# Fitting a minibinder to a GNAT domain, one variant at a time

A phenylalanine stood out at this site, an aromatic ring in a strand otherwise rich in leucine and isoleucine. The strand belonged to the target, an acetyltransferase (GNAT) domain-containing protein from Desulfovibrio litoralis, and the starting design was a 94-residue minibinder. All structures and binding effects here were computed estimates, which only experiments could confirm.

Target sequence: MVILLIFSLAGKTKLSWNVAPTARGQGVAKKMLRAILPLLSGLIKAEIKKDNIASIKVAEATGMTLKTEQNGILFYELTKQ

Starting binder: DDNYTIEKRVKRAGNLRMVEVKLRMPKGEATLITIPAPEEDEEGEEISEDDIDFSFKNGKYRLRFRDYNKGGKIVEFEADSLEELYDKAKDYLQ

The binder's third strand and its helix lay against the target's first strand, while its second strand met target Met32 and Ile36. Each variant was built on the running best, initially the starting design, and compared with it. Residues below belong to the binder unless assigned to the target.

## 1. Gln94 to Leu

The terminal Gln94 hydrogen-bonded to the backbone of target Glu47 and Lys49 and packed against target Ile48 and Lys49. With leucine there, the variant ranked about the same and was not kept. Leu94 retained only the packing on target Lys49, suggesting that the hydrogen bonds contributed little.

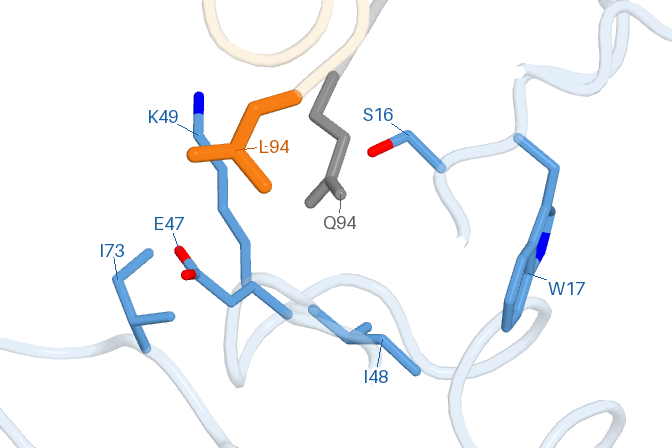
Gln94 to Leu near target Glu47, Ile48 and Lys49, with the old side chain gray, the new one orange and target residues blue. Dashes in these pictures mark polar contacts in a single prediction; the text counts only contacts that most of the models share.

## 2. Leu82 to Pro

In the helix, Leu82 rested on target Phe7 and Leu9. Proline left the ranking essentially unchanged, and leucine stayed. Pro82 only grazed target Phe7, but Glu83 now reached that ring and Asp87 formed a salt bridge with target Lys14, which may have compensated.

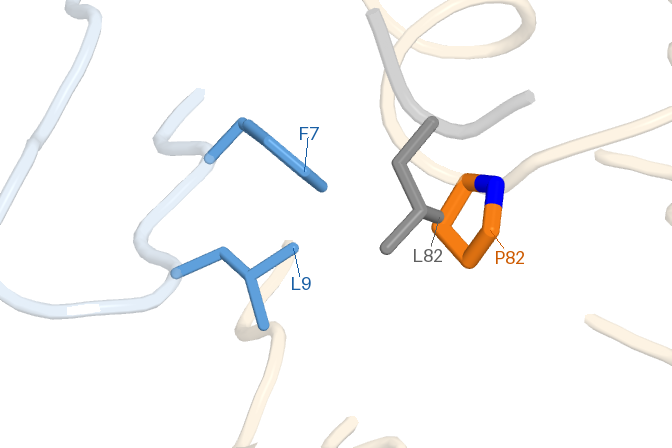
Leu82 to Pro beside target Phe7 and Leu9.

## 3. Glu39 to Pro

Glu39, in a loop, brushed target Met1, Thr22 and Ala23. The proline variant ranked level with the running best and was set aside. Pro39 had no lasting target contact, and the glutamate had apparently offered little to lose.

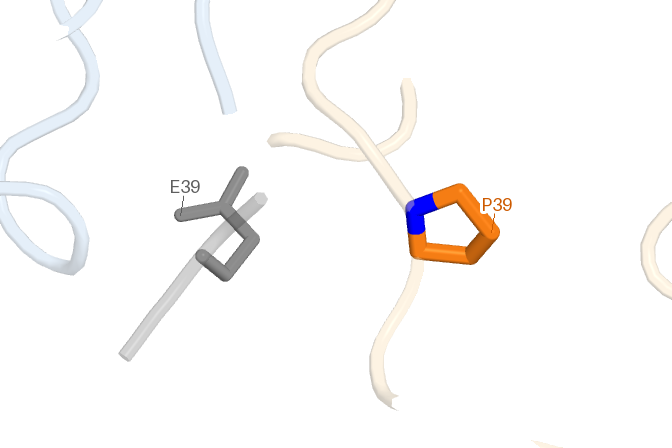
Glu39 to Pro, with the old binder laid onto the new pose and no target residue near enough to draw.

## 4. Thr31 to Phe and Thr34 to Ala

Both threonines sat in the third strand, Thr31 lightly touching target Ile6, Phe7 and Ser8, and Thr34 target Ile3 and Leu4. The pair made no real difference to the ranking and was dropped. Phe31 packed on target Ile6 and Ala34 skimmed target Leu4, while Asn69 lost its hydrogen bond to target Asn18. Gains and losses may have cancelled.

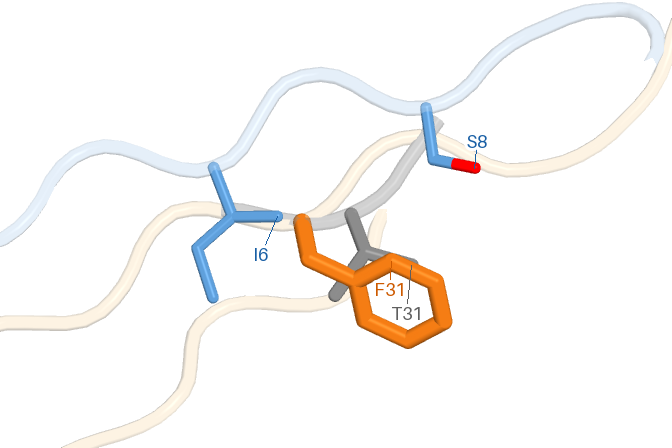
Thr31 to Phe beside target Ile6 and Ser8.

## 5. Phe65 to Met and Lys90 to Gln

Phe65, in the fifth strand, just reached target Ile3. Lys90, in the helix, packed on target Ser16 and formed a salt bridge with target Glu47. Again the ranking held steady, and neither substitution was retained. Met65 made no steady contact, whereas Gln90 kept the packing on target Ser16 and hydrogen-bonded to target Glu47. A neutral polar group seemed able to stand in for the charge.

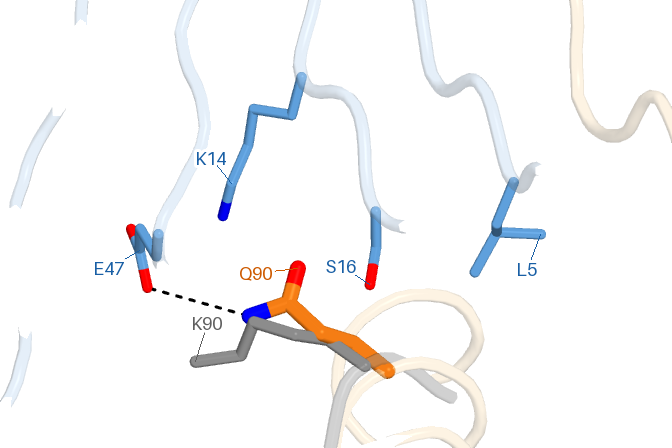
Lys90 to Gln near target Ser16 and Glu47.

## 6. Leu82 to Ser and Ala89 to Lys

Leu82 covered target Phe7 and Leu9, and Ala89, further along the helix, lay at the edge of target Leu5. This variant ranked worse and was discarded. It had no reliably predicted placement on the target. Both substitutions brought polar groups to a hydrophobic surface. The earlier tolerance of Pro82 cast some suspicion on Lys89, but neither was tested alone.

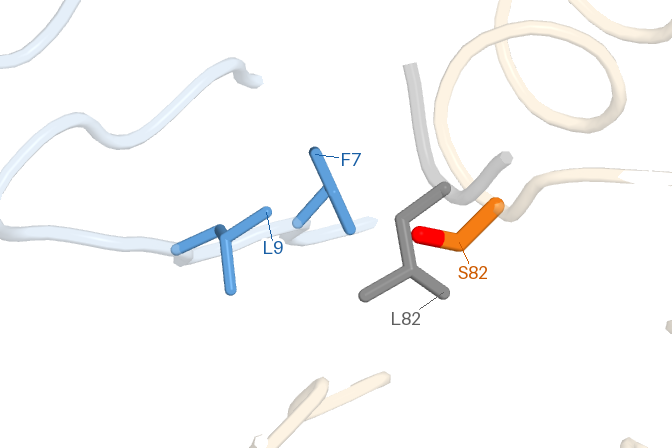
Leu82 to Ser beside target Phe7 and Leu9.

## 7. Ala30 to Gly

Ala30, in the third strand, packed against target Phe7. Removing its methyl group gave a design that ranked worse, so alanine remained. No dependable binding pose emerged. Glycine both removes a nonpolar contact and loosens the backbone, and either effect could have unsettled the strand.

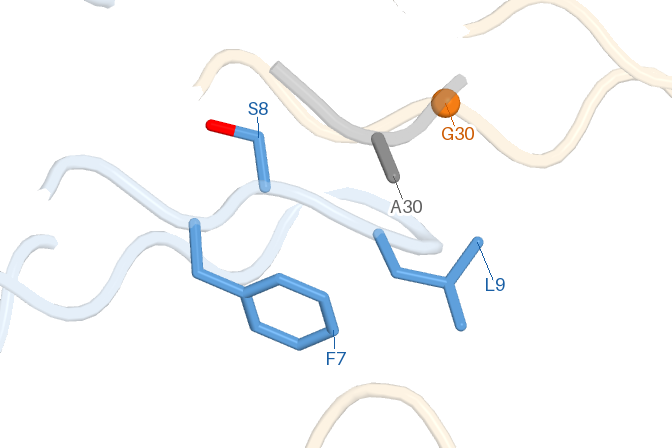
Ala30 to Gly near target Phe7, Ser8 and Leu9, with the variant laid onto the earlier pose.

## 8. Thr34 to Met and Tyr86 to Phe

Thr34 made only glancing contact with target Ile3 and Leu4. Tyr86, in the helix, lay against target Phe7, Lys14, Leu15 and Ser16, and hydrogen-bonded to the backbone of target Leu15. The variant ranked better and became the running best, carrying both substitutions forward.

The pose shifted. Met34 packed on target Met1, while Phe86 kept tyrosine's packing partners and added target Leu5. Both substitutions removed a hydroxyl, which plausibly suited this greasy surface, although their separate contributions were unknown.

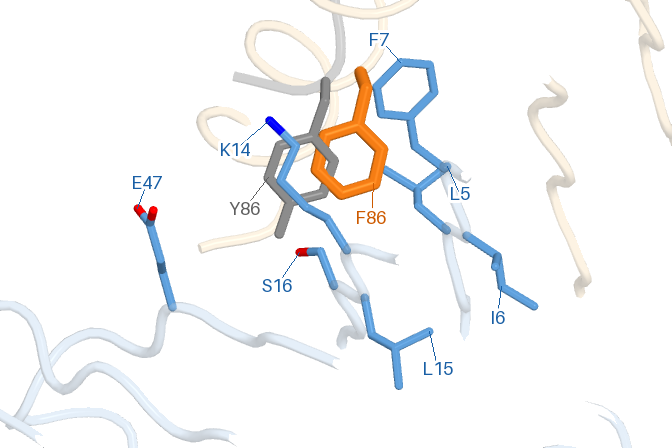
Tyr86 to Phe among target Leu5, Phe7, Lys14, Leu15 and Ser16.

## 9. Ala13 to Pro and Phe65 to Leu

Ala13, in the first strand, grazed target Ala35, and Phe65 by now packed on target Ile3. Together the substitutions ranked worse and were not adopted. Pro13 settled against target Ala35, but Leu65 had no steady contact, and Ile47, Tyr68 and Asn69 all lost interactions with target Met1. The weakened hold on the target's N-terminus may have been the cost, with either substitution a possible cause.

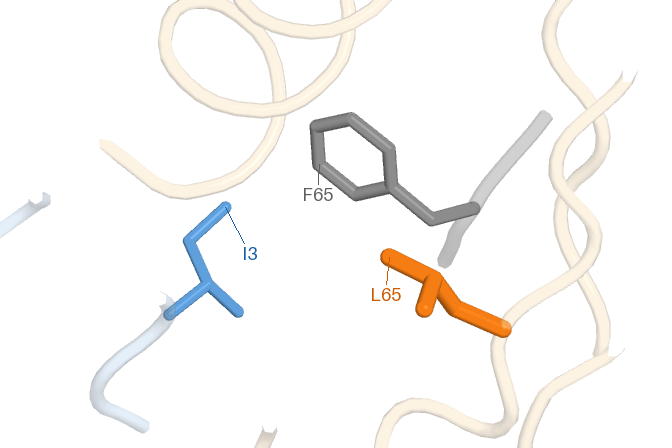
Phe65 to Leu beside target Ile3.

## 10. Thr31 to Val and Leu93 to Thr

Thr31 now packed on target Ile6 and shared a backbone hydrogen bond with it. Leu93, late in the helix, contacted target Ile3, Leu5 and Asn18. The result ranked far worse, leaving the running best in place. The model could not position this variant with confidence. Valine resembles threonine in shape and suits strands, so the loss of leucine's hydrophobic reach was the likelier cause, though it was not isolated.

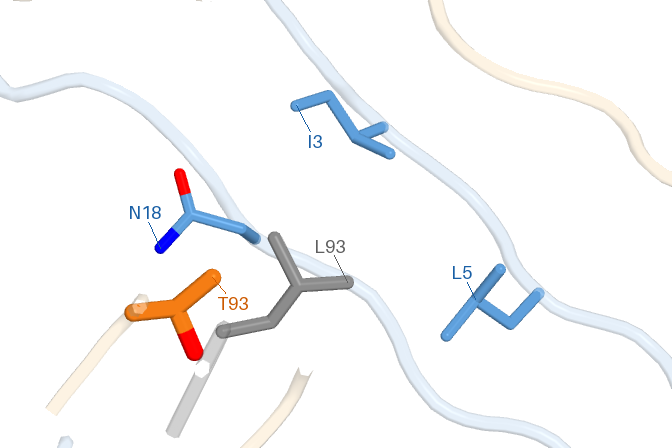
Leu93 to Thr near target Ile3, Leu5 and Asn18, with the variant laid onto the earlier pose.

## 11. Ala30 to Pro and Tyr68 to Pro

In the running best, Ala30 lightly touched target Ile6 and Phe7, and the loop residue Tyr68 leaned on target Met1. The double proline variant ranked far worse and was abandoned. Its pose was uncertain. Proline lacks an amide hydrogen and restricts the backbone, so it may have distorted the strand, the loop or both.

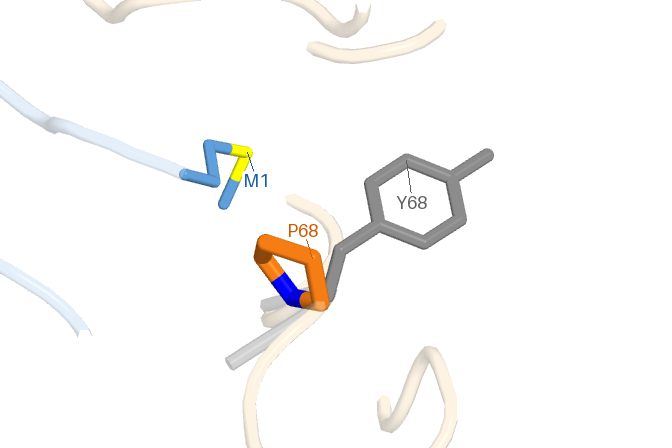
Tyr68 to Pro beside target Met1, with the variant laid onto the earlier pose.

## 12. Glu83 to Gln

From the helix, Glu83 packed on target Phe7 and formed a salt bridge with target Lys14. Glutamine ranked worse, so glutamate was retained. Gln83 scarcely reached target Lys14, and Leu32 lost its packing on target Ile3 and Leu5. Because the two side chains are nearly the same size, the missing negative charge was the probable reason.

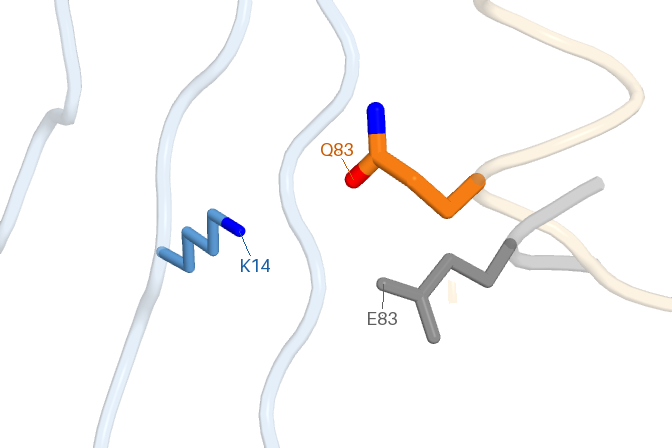
Glu83 to Gln beside target Lys14, with the old binder laid onto the new pose.

## 13. Ile47 to Phe and Phe65 to Gly

Ile47, in a loop, rested on target Met1, and Phe65 on target Ile3. This combination ranked far worse and went no further. No convincing pose was found. Glycine may have left a cavity and destabilized the fifth strand, or the larger Phe47 may have crowded target Met1.

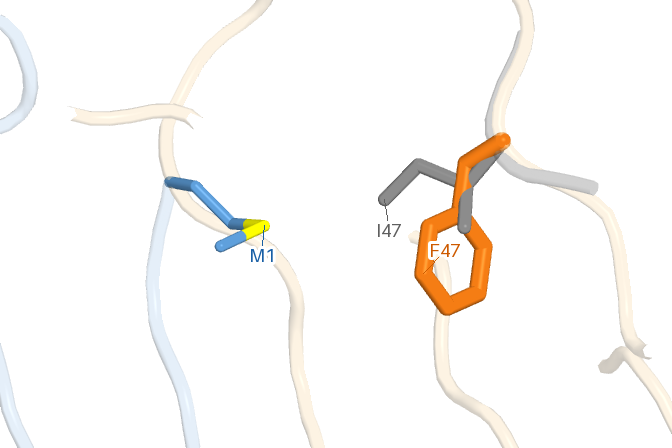
Ile47 to Phe beside target Met1, with the variant laid onto the earlier pose.

## 14. Pro36 to Met

Pro36, in the third strand, had only slight contact with target Met1 and Val28. With methionine, the design ranked far better and took over as the running best.

Met36 packed on target Met1 and Ile3, and the strand pairing shifted: Thr31 exchanged its backbone partner, target Ile6, for target Ser8, which Glu29 released. Leu16 also gained packing on target Val28, and Met18 on target Met32. Replacing proline probably let the strand extend along the target's edge while adding a flexible hydrophobic side chain.

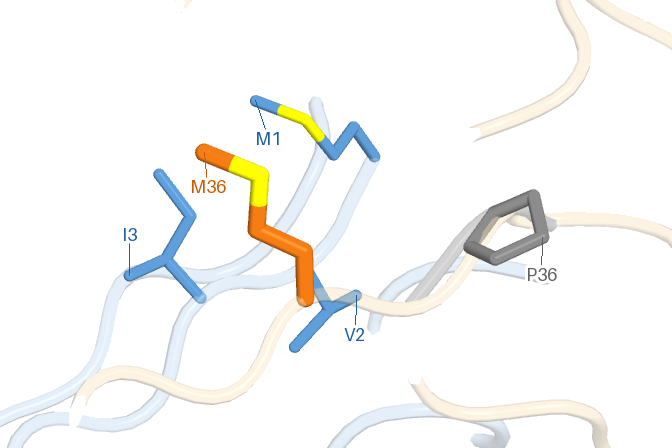
Pro36 to Met near target Met1, Val2 and Ile3, with the old binder laid onto the new pose.

## 15. Glu29 to Gln

Glu29, in the loop before the third strand, now only skimmed target Ser8 and Leu9. The glutamine variant ranked far worse and was rejected. Gln29 brushed the same residues plus target Ala10. Elsewhere, Asp41 replaced Glu40 in a salt bridge with target Arg24, and Leu16 and Ala89 lost some packing. The local contacts did not explain so large a drop.

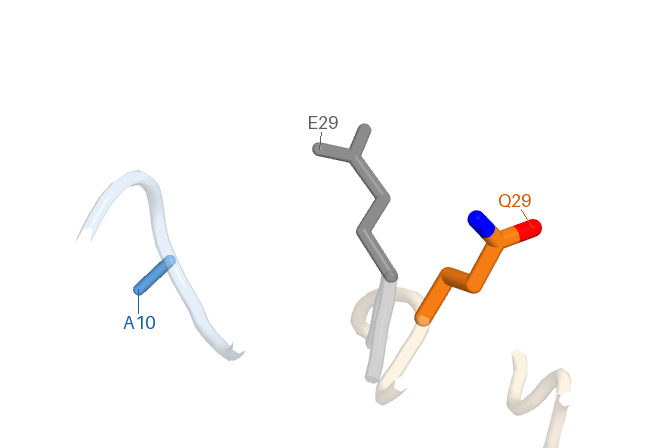
Glu29 to Gln near target Ala10.

## 16. Glu40 to Lys

The loop residue Glu40 packed against target Arg24 and formed a salt bridge with it. Reversing the charge ranked far worse, and glutamate stayed. Lys40 held no steady contact, while Leu16 lost target Val28 and Lys31, and Met18 lost target Met32. Repulsion from the arginine plausibly loosened the binder along this target helix.

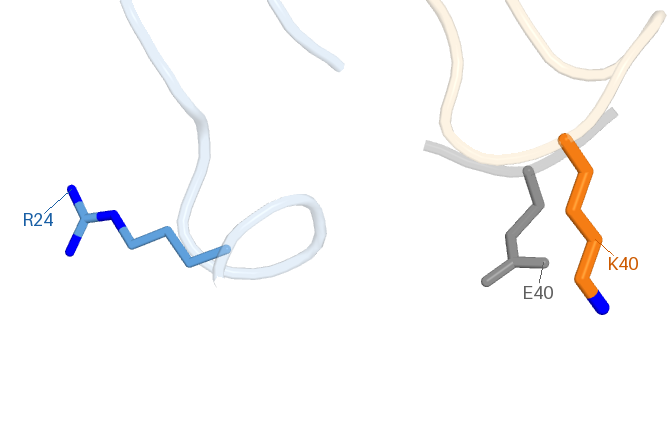
Glu40 to Lys beside target Arg24.

## What the target wanted from a binder

The overall best was variant 14, which combined Thr34 to Met, Pro36 to Met and Tyr86 to Phe. It ranked far better than the starting design and had a confidently predicted interface.

Final binder: DDNYTIEKRVKRAGNLRMVEVKLRMPKGEATLIMIMAPEEDEEGEEISEDDIDFSFKNGKYRLRFRDYNKGGKIVEFEADSLEELFDKAKDYLQ

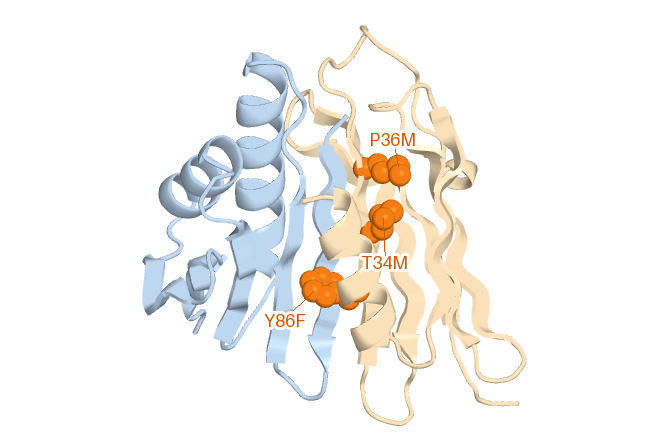
The final complex, with the target pale blue, the binder pale orange and the side chains that differ from the start shown as orange spheres.

The predictions favored an unbroken binder strand, with the backbones of Thr31, Ile33, Ile35 and Ala37 paired to target Ser8, Ile6, Leu4 and Val2. They also favored hydrophobic cover for target Met1, Ile3, Leu5 and Phe7, supplied chiefly by Leu32, Met34, Met36, Phe65, Phe86 and Leu93. Leu16, Met18 and Ile35 added nonpolar contact with target Met32.

Around that core, the predictions preferred acids at position 40, facing target Arg24, and position 83, facing target Lys14, and for less clear reasons at position 29. Positions 39 and 94 were forgiving in the starting design. The features to avoid were proline at 36, glycine at 30 and a positive charge at 40. On the weaker evidence of paired substitutions, the predictions also disfavored prolines at 30 and 68, a charge at 89, and smaller side chains at 65 and 93.